Interviewer: The target is the Group II intron maturase-specific domain-containing protein from Actinomycetes: MHIGYTLGEFARWLNPIIRGWMQYYGAFYRTELYPLLKRINYYLMRWVRKKYRRLKTFKDFHRRWKQVTTAYPLFFAHWKWVQSIW

The starting antibody Fv, numbered sequentially along each chain, is: VH: QVQLVQSGGEVKKPGASVKVSCKASGYIIIEYPISWVRQAPGQGLEWMGWIFELFGKQKYAQKVQGRVSMTIDTHTSTANMELRSLRSDDTAVYYCAKLDDFDDDSSSEEDRVVWGQGTTVTVSS VL: DVVMTQSPLSLPVTLGQPASISCRSSQSLLDDDGNTYLSWFQQRPGQSPRRLIYKVSNRDSGVPDRFSGSGSGTDFTLKISRVEAEDVGVYYCMQDVDDIITFGGGTKVEIK

Backbone model:
């Protein structure tokens, strides 16, 4: 992932793609989509921690991640379905 | 066009509180840490703290720890710094700033360092 | 907290001549990621500060190439190769290694 993007630019780029997957697979294959959506969260975590120095030593980041995805559940389209990194 | 526009100057008595506001435009305020920096008359810059709202993380300078609160109002895109129990040596110009160093190869205006215009707070009897 | 010490406190210079400002930190500014987080700011009279240099030697966007930064570890220098009238102001170094930001005391550049 390129760290020259803003977080908002990254969301705007990814969300149409993620929404397309959710619409295409969501009716019959939702649980099979979850591993992909979790992988996206893993990359987002890595990207966020590389982009933002305030977060790379944040030892309780996993707990903070759940709080963020709950507080801003529409920032990335898939967060309403899958909030976990694991 | 990233901008930080601050509230107007204030005159306060010792023991009172002050709240300085900083309205962000041109980016989504929760995505970036915002620092508060003050400058007493004729003195240097003194960092007070930062807040990174998206991830609920904040840090305050030891000198003001316990007297300062930093918050973000996401609805109005406004950062607020409240300093309580004011003393005469809190007289200063207070700045909000996007100070974080994001990279050599950033292509986005939103990653740049930006300062507000400053807010003068005078604490006098 | 990391203490940042600048010298000189006041720097009278002749137009067109070089100027050099020193900044020393009480501990290394090298982070675990291999970067050294030392920045230089300029504050012109009556204005907000402006970043000139980040990560020791990188000029910020729109900063003239007469400004250069150097140094490593705990010792850093800002140089102005040919001082212009618009360079009058106070210059600050800043460190940002451990989530605690500290500034140097400032160096006032004046035309003599």
């Amino acid at each position: 992932m390129h760290i020259g993007y803003t977080l908002g630019e990254f969301a705007r780029w990814l969300n149409p793609i993620i929404r397309g997957w959710m619409q295409y697979y969501g009716a019959f294959y939702r649980t099979e989509l979850y591993p992909l959506l979790k992988r996206i969260n893993y990359y987002l975590m890595r990207w966020v921690r590389k982009k933002y120095r305030r977060l790379k030593t944040f030892k309780d980041f996993h707990r903070r991640w759940k709080q963020v995805t709950t507080a801003y559940p529409l920032f990335f389209a898939h967060w309403k379905w899958v909030q976990s990194i694991w | 066009q990233v901008q930080l526009v601050q509230s107007g100057g204030e005159v306060k008595k010792p023991g009172a509180s002050v709240k300085v506001s900083c309205k962000a435009s041109g980016y989504i305020i929760i995505e970036y840490p915002i620092s508060w920096v003050r400058q007493a008359p004729g003195q240097g810059l003194e960092w007070m703290g930062w807040i990174f709202e998206l991830f609920g993380k904040q840090k305050y300078a030891q000198k003001v720890q316990g007297r300062v609160s930093m918050t973000i109002d996401t609805h109005t895109s406004t950062a607020n710094m409240e300093l309580r129990s004011l003393r005469s040596d809190d007289t200063a110009v207070y700045y909000c700033a996007k100070l974080d160093d994001f990279d050599d190869d950033s292509s986005s205006e939103e990653d740049r360092v930006v300062w507000g215009q400053g807010t003068t707070v005078t604490v006098s009897s | 907290d990391v203490v940042m010490t600048q010298s000189p406190l006041s720097l009278p210079v002749t137009l067109g001549q070089p100027a050099s400002i020193s900044c020393r930190s009480s501990q290394s500014l090298l982070d675990d990621d291999g970067n050294t987080y030392l920045s230089w700011f300029q504050q012109r009279p009556g204005q907000s500060p402006r970043r000139l240099i980040y990560k020791v030697s990188n000029r910020d966007s729109g900063v003239p190439d007469r400004f250069s930064g150097s140094g490593s570890g705990t010792d850093f220098t800002l140089k102005i190769s040919r001082v212009e009238a618009e360079d009058v102001g106070v210059y600050y170094c800043m460190q940002d290694v451990d989530d605690i930001i500290t500034f140097g005391g400032g160096t006032k550049v004046e035309i003599k």

Designer: All structures and binding effects here are computed predictions, not measurements.

Interviewer: What does VH Phe55→Ile do in CDR-H2?

Designer: It ranks far lower. VH Phe55 rests against the target's Val48, Leu55, Phe61, Arg64 and Val68, and its replacement leaves no reliable binding pose. Isoleucine branches next to the backbone, which may suit this loop poorly.

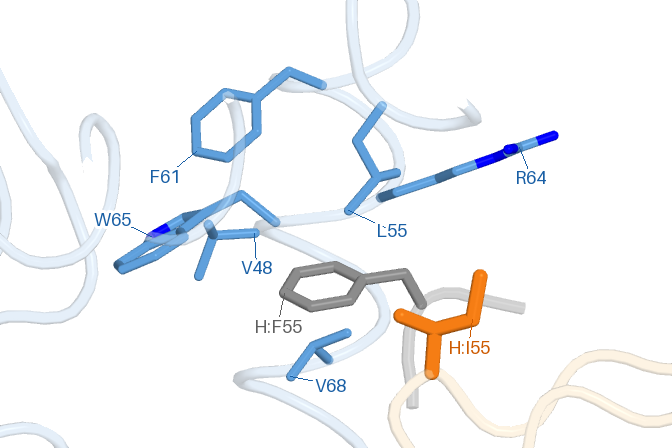
VH Phe55→Ile near Leu55, Phe61 and Arg64, with the old side chain gray, the new orange and target residues blue. Only one of the repeated predictions is pictured each time, with dashes for its possible hydrogen bonds; the discussion ignores those that don't recur across predictions.

Interviewer: And VL Asp96→Thr + Ile101→Leu, in CDR-L3?

Designer: This candidate also ranks far lower, with an uncertain pose. VL Asp96 forms salt bridges with target Arg53 and Arg54, while VL Ile101 only grazes Arg54. Losing the charge is the likelier cause, though neither change appears alone.

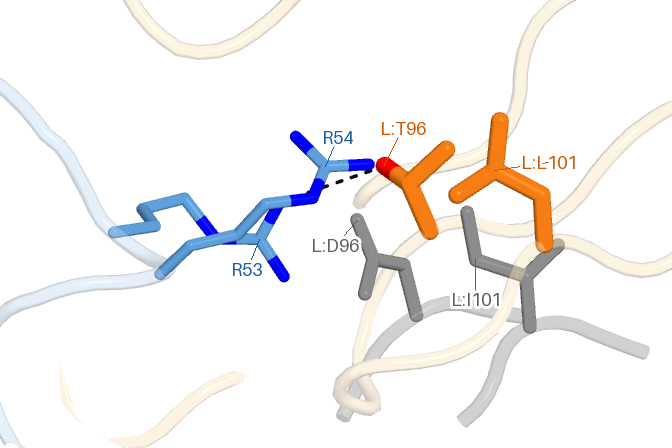
VL Asp96→Thr + Ile101→Leu beside target Arg53 and Arg54.

Interviewer: What about VH Phe52→Gln, in CDR-H2?

Designer: It ranks far below the start. The ring lies against target Tyr52 and Leu55, a surface that a polar amide probably covers poorly, and no dependable pose emerges.

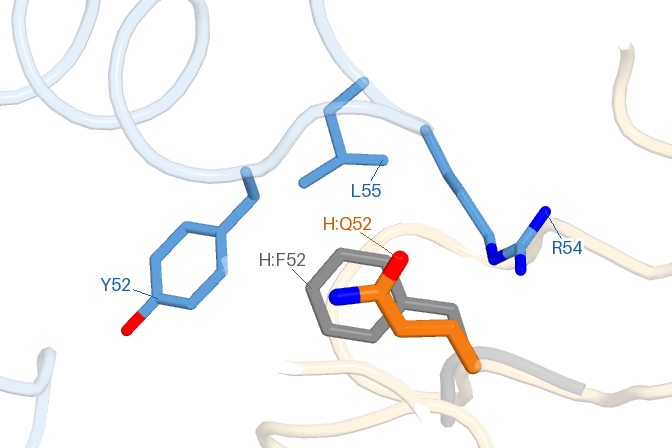
VH Phe52→Gln with target Tyr52, Arg54 and Leu55.

Interviewer: How does VH Tyr32→His + Asp103→Phe fare, across CDR-H1 and CDR-H3?

Designer: It ranks higher and becomes the current lead. Both original residues hardly reach the target, and VH His32 makes no steady contact. VH Phe103, however, lies along target Lys50, Lys51, Tyr52, Arg53 and Lys56, and both it and VH Asp101 gain backbone hydrogen bonds. Covering those long side chains with a ring plausibly outweighs the salt bridges lost from VH Asp100 and Asp111, but the credit belongs to the pair.

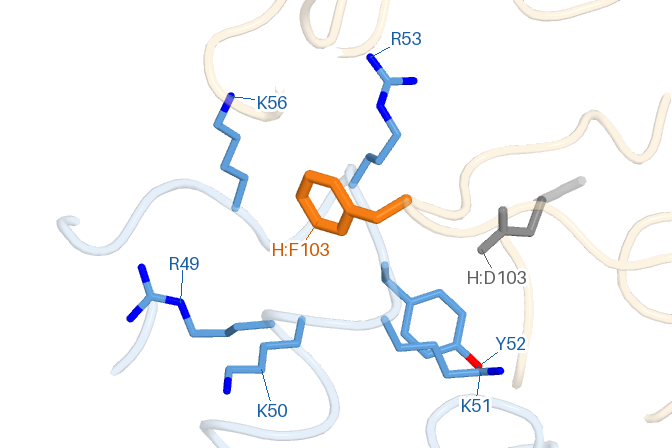
VH Asp103→Phe along target Arg49 to Arg53 and Lys56, with the old binder laid onto the new pose.

Interviewer: What happens with VH Pro33→Tyr + Phe52→Met, in CDR-H1 and CDR-H2?

Designer: They rank far lower. VH Tyr33 keeps proline's contact with target Arg54 and adds Tyr52, but VH Met52 loses Leu55, and VH Glu53 lets go of Tyr72. The missing ring may matter again, though the tyrosine could also contribute.

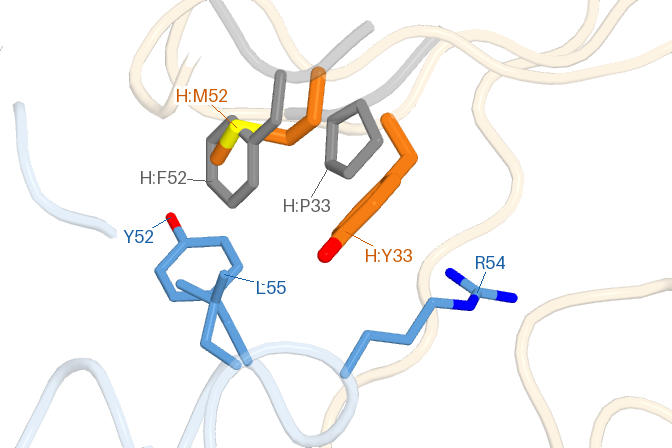
VH Pro33→Tyr + Phe52→Met near target Tyr52, Arg54 and Leu55.

Interviewer: And VH Trp50→Gln + Asp104→Trp, in CDR-H2 and CDR-H3?

Designer: That pair ranks far lower, and its placement is uncertain. VH Trp50 sits against target Arg54, whereas VH Asp104 just brushes Ile3. Removing an aromatic face from the arginine or crowding CDR-H3 could be responsible.

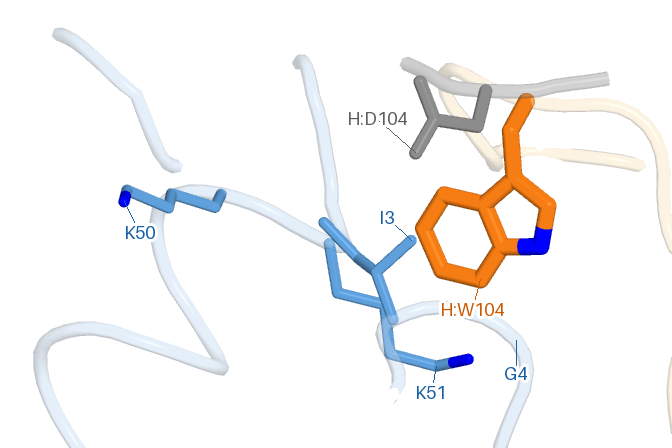
VH Asp104→Trp near target Ile3, Gly4, Lys50 and Lys51.

Interviewer: What does VH Lys57→Tyr do in CDR-H2?

Designer: It ranks far below the current lead, with no trustworthy pose. The lysine hydrogen-bonds to the backbone of target Arg54 and lies against Arg64. Tyrosine removes a like charge there, but its rigid ring may not fit where a flexible chain does.

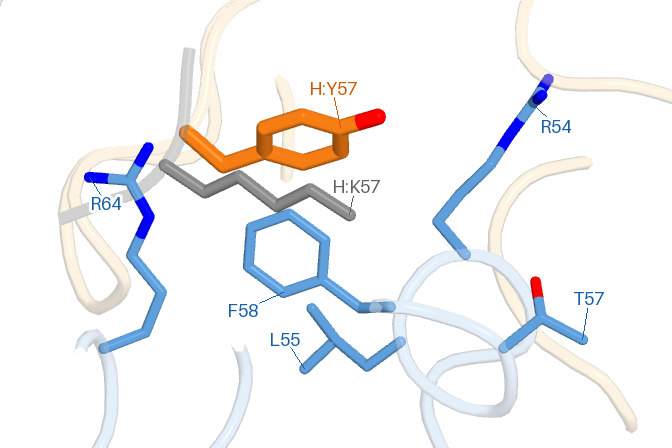
VH Lys57→Tyr near target Arg54, Phe58 and Arg64.

Interviewer: And VH Asp101→Tyr, in CDR-H3?

Designer: This one ranks lower. The aspartate touches target Arg54 and shares a backbone hydrogen bond with Arg53, while tyrosine holds no lasting contact. VH Asp100 regains its salt bridge to Arg54, apparently without making up the loss.

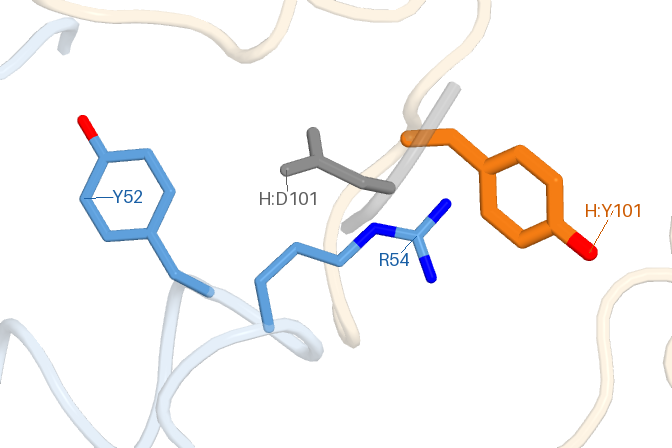
VH Asp101→Tyr beside target Tyr52 and Arg54.

Interviewer: How about VH Phe102→Trp + Asp104→Asn, in the same loop?

Designer: The candidate ranks far lower and cannot be placed reliably. VH Phe102 nestles against target Lys51 and Tyr52, where tryptophan may be too large. VH Asp104 has little contact, but its charge could still matter.

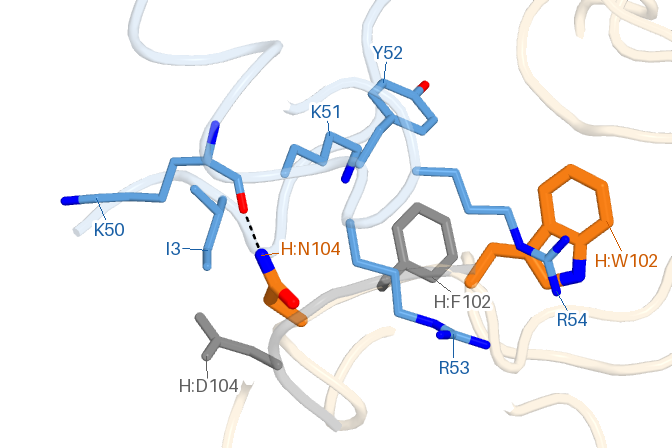
VH Phe102→Trp + Asp104→Asn near target Ile3 and Lys50 to Arg54.

Interviewer: What comes of VH Phe55→Ser, in CDR-H2?

Designer: It ranks higher, so it is now the current lead. Serine trades contacts with target Leu7, Val48, Leu55, Trp65 and Val68 for Phe58. Meanwhile, VH Glu53 gains a backbone hydrogen bond to Arg64, VH Glu31 bonds to Leu7's backbone, and VH Phe52 reaches Arg54. A small, unbranched residue may let the loop resettle in a way isoleucine cannot.

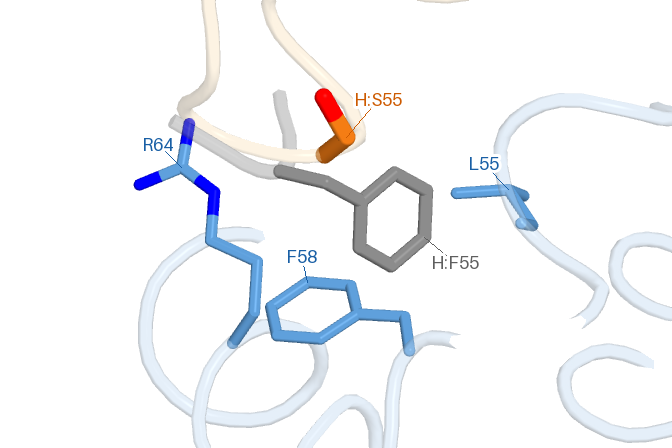
VH Phe55→Ser near target Leu55, Phe58 and Arg64, with the old binder laid onto the new pose.

Interviewer: And VH Ile30→Leu + VL Ile101→Val, in CDR-H1 and CDR-L3?

Designer: Together they rank higher and carry forward into the current lead. VH Leu30 touches target Tyr72 and Phe75 just as isoleucine does, and VL Val101 still only skims Arg54. VH Glu110 picks up Thr6, but the contacts do not really explain the gain.

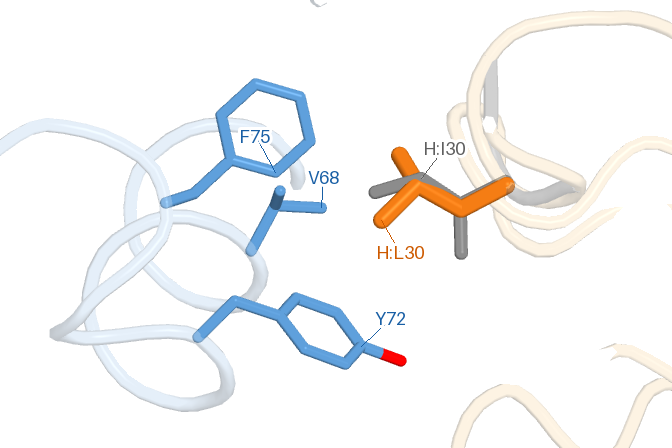
VH Ile30→Leu beside target Val68, Tyr72 and Phe75.

Interviewer: What about VL Asp31→Gln, in CDR-L1?

Designer: It ranks about level, and the current lead stays. The salt bridge to target Lys56 goes, as do hydrogen bonds from VL Tyr37 and Val97 to Arg53. Neighboring VL Asp32 also pairs with Lys56, which may cushion the loss.

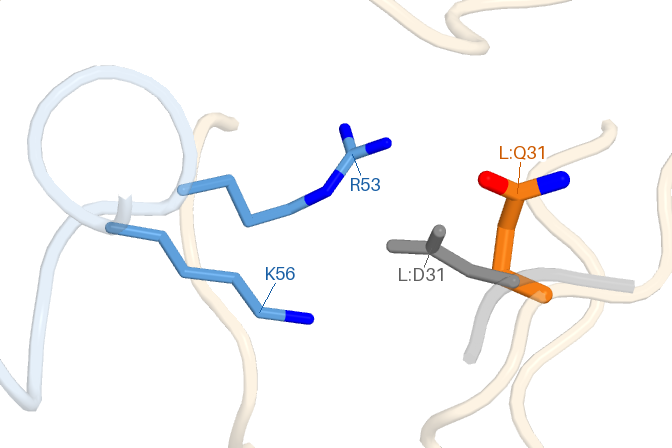
VL Asp31→Gln near target Arg53 and Lys56.

Interviewer: And VL Asp32→Ser + Tyr37→Asp, in that loop?

Designer: These rank lower. VL Ser32 gives up the salt bridge to target Lys56, though VL Asp33 takes it over. VL Asp37 replaces tyrosine's hydrogen bond to Arg53 with a salt bridge, yet VH His32 and Pro33 lose Tyr52. The new charge pair may come at the cost of fit elsewhere.

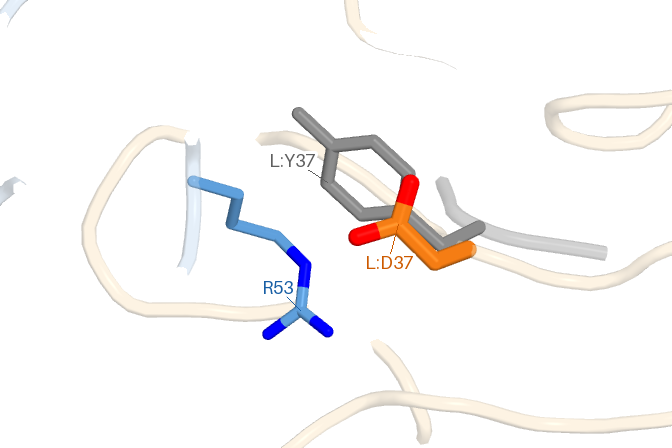
VL Tyr37→Asp beside target Arg53.

Interviewer: How does VH Ser55→Thr + Phe102→Asp do, in CDR-H2 and CDR-H3?

Designer: It ranks far lower, without a credible pose. Threonine puts a branch at VH 55, beside target Phe58, while aspartate removes the ring against Lys51 and Tyr52. Either could account for it.

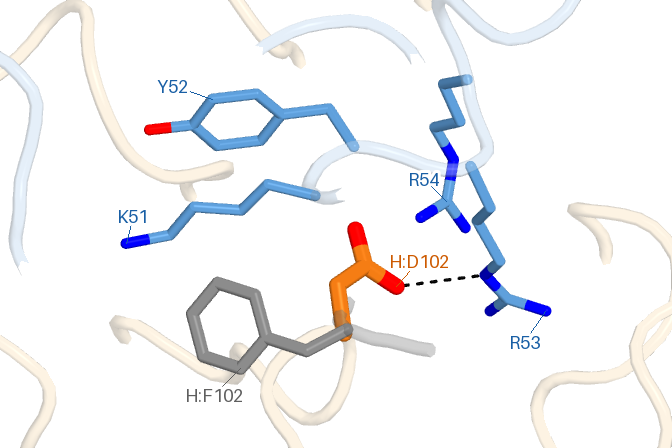
VH Phe102→Asp near target Lys51, Tyr52, Arg53 and Arg54.

Interviewer: And VH Ser108→Phe + VL Asp96→Glu, in CDR-H3 and CDR-L3?

Designer: The combination ranks far lower. VH Phe108 exchanges serine's hydrogen bond to target Glu9 for contact with His2 and Gly4. VL Glu96 keeps both arginine salt bridges, but VH Phe103 loses some contact with Lys51, and VH His32 and Pro33 leave Tyr52. Added bulk at either site may shift the central loops.

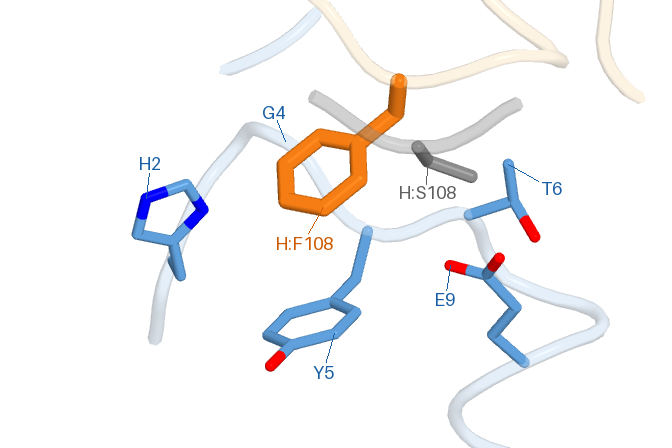
VH Ser108→Phe near target His2, Gly4, Thr6 and Glu9.

Interviewer: Which design is best overall?

Designer: The one carrying VH Ile30→Leu + Tyr32→His + Phe55→Ser + Asp103→Phe + VL Ile101→Val. It ranks far higher than the start and has a confidently predicted interface: VH: QVQLVQSGGEVKKPGASVKVSCKASGYIILEHPISWVRQAPGQGLEWMGWIFELSGKQKYAQKVQGRVSMTIDTHTSTANMELRSLRSDDTAVYYCAKLDDFFDDSSSEEDRVVWGQGTTVTVSS VL: DVVMTQSPLSLPVTLGQPASISCRSSQSLLDDDGNTYLSWFQQRPGQSPRRLIYKVSNRDSGVPDRFSGSGSGTDFTLKISRVEAEDVGVYYCMQDVDDIVTFGGGTKVEIK

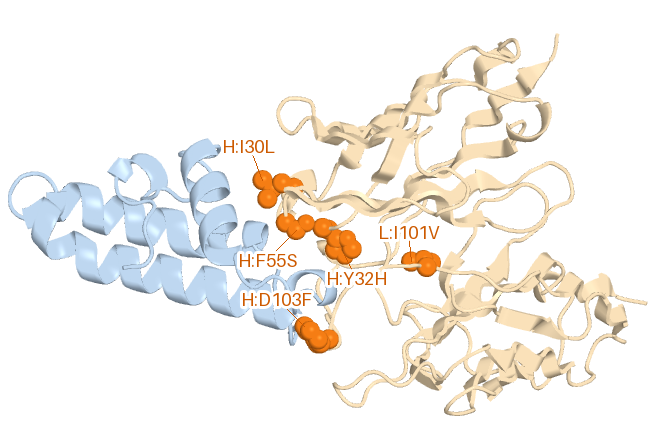
The final complex, with the target pale blue, the binder pale orange and changed side chains as orange spheres.

Interviewer: What does this target want from a binder?

Designer: The predictions favor aromatic rings and acidic groups around its basic stretch from Lys50 to Lys56. VH Trp50, Phe52, Phe102 and Phe103 supply the rings, VH Asp101 and VL Asp96 pair with the arginines, and VL Tyr37 hydrogen-bonds to Arg53. On the target's hydrophobic surface, VH Leu30 meets Tyr72 and Phe75, while VH Leu54 covers Val48, Phe61, Trp65 and Val68. Small, unbranched serine is favored at VH 55, and lysine at VH 57.

They argue against branching next to the backbone at VH 55, losing the ring at VH 52, and tyrosine at VH 57 or 101. Replacing VH Trp50, Phe102, Ser108 or VL Asp96 also looks risky, though that evidence comes only from paired changes.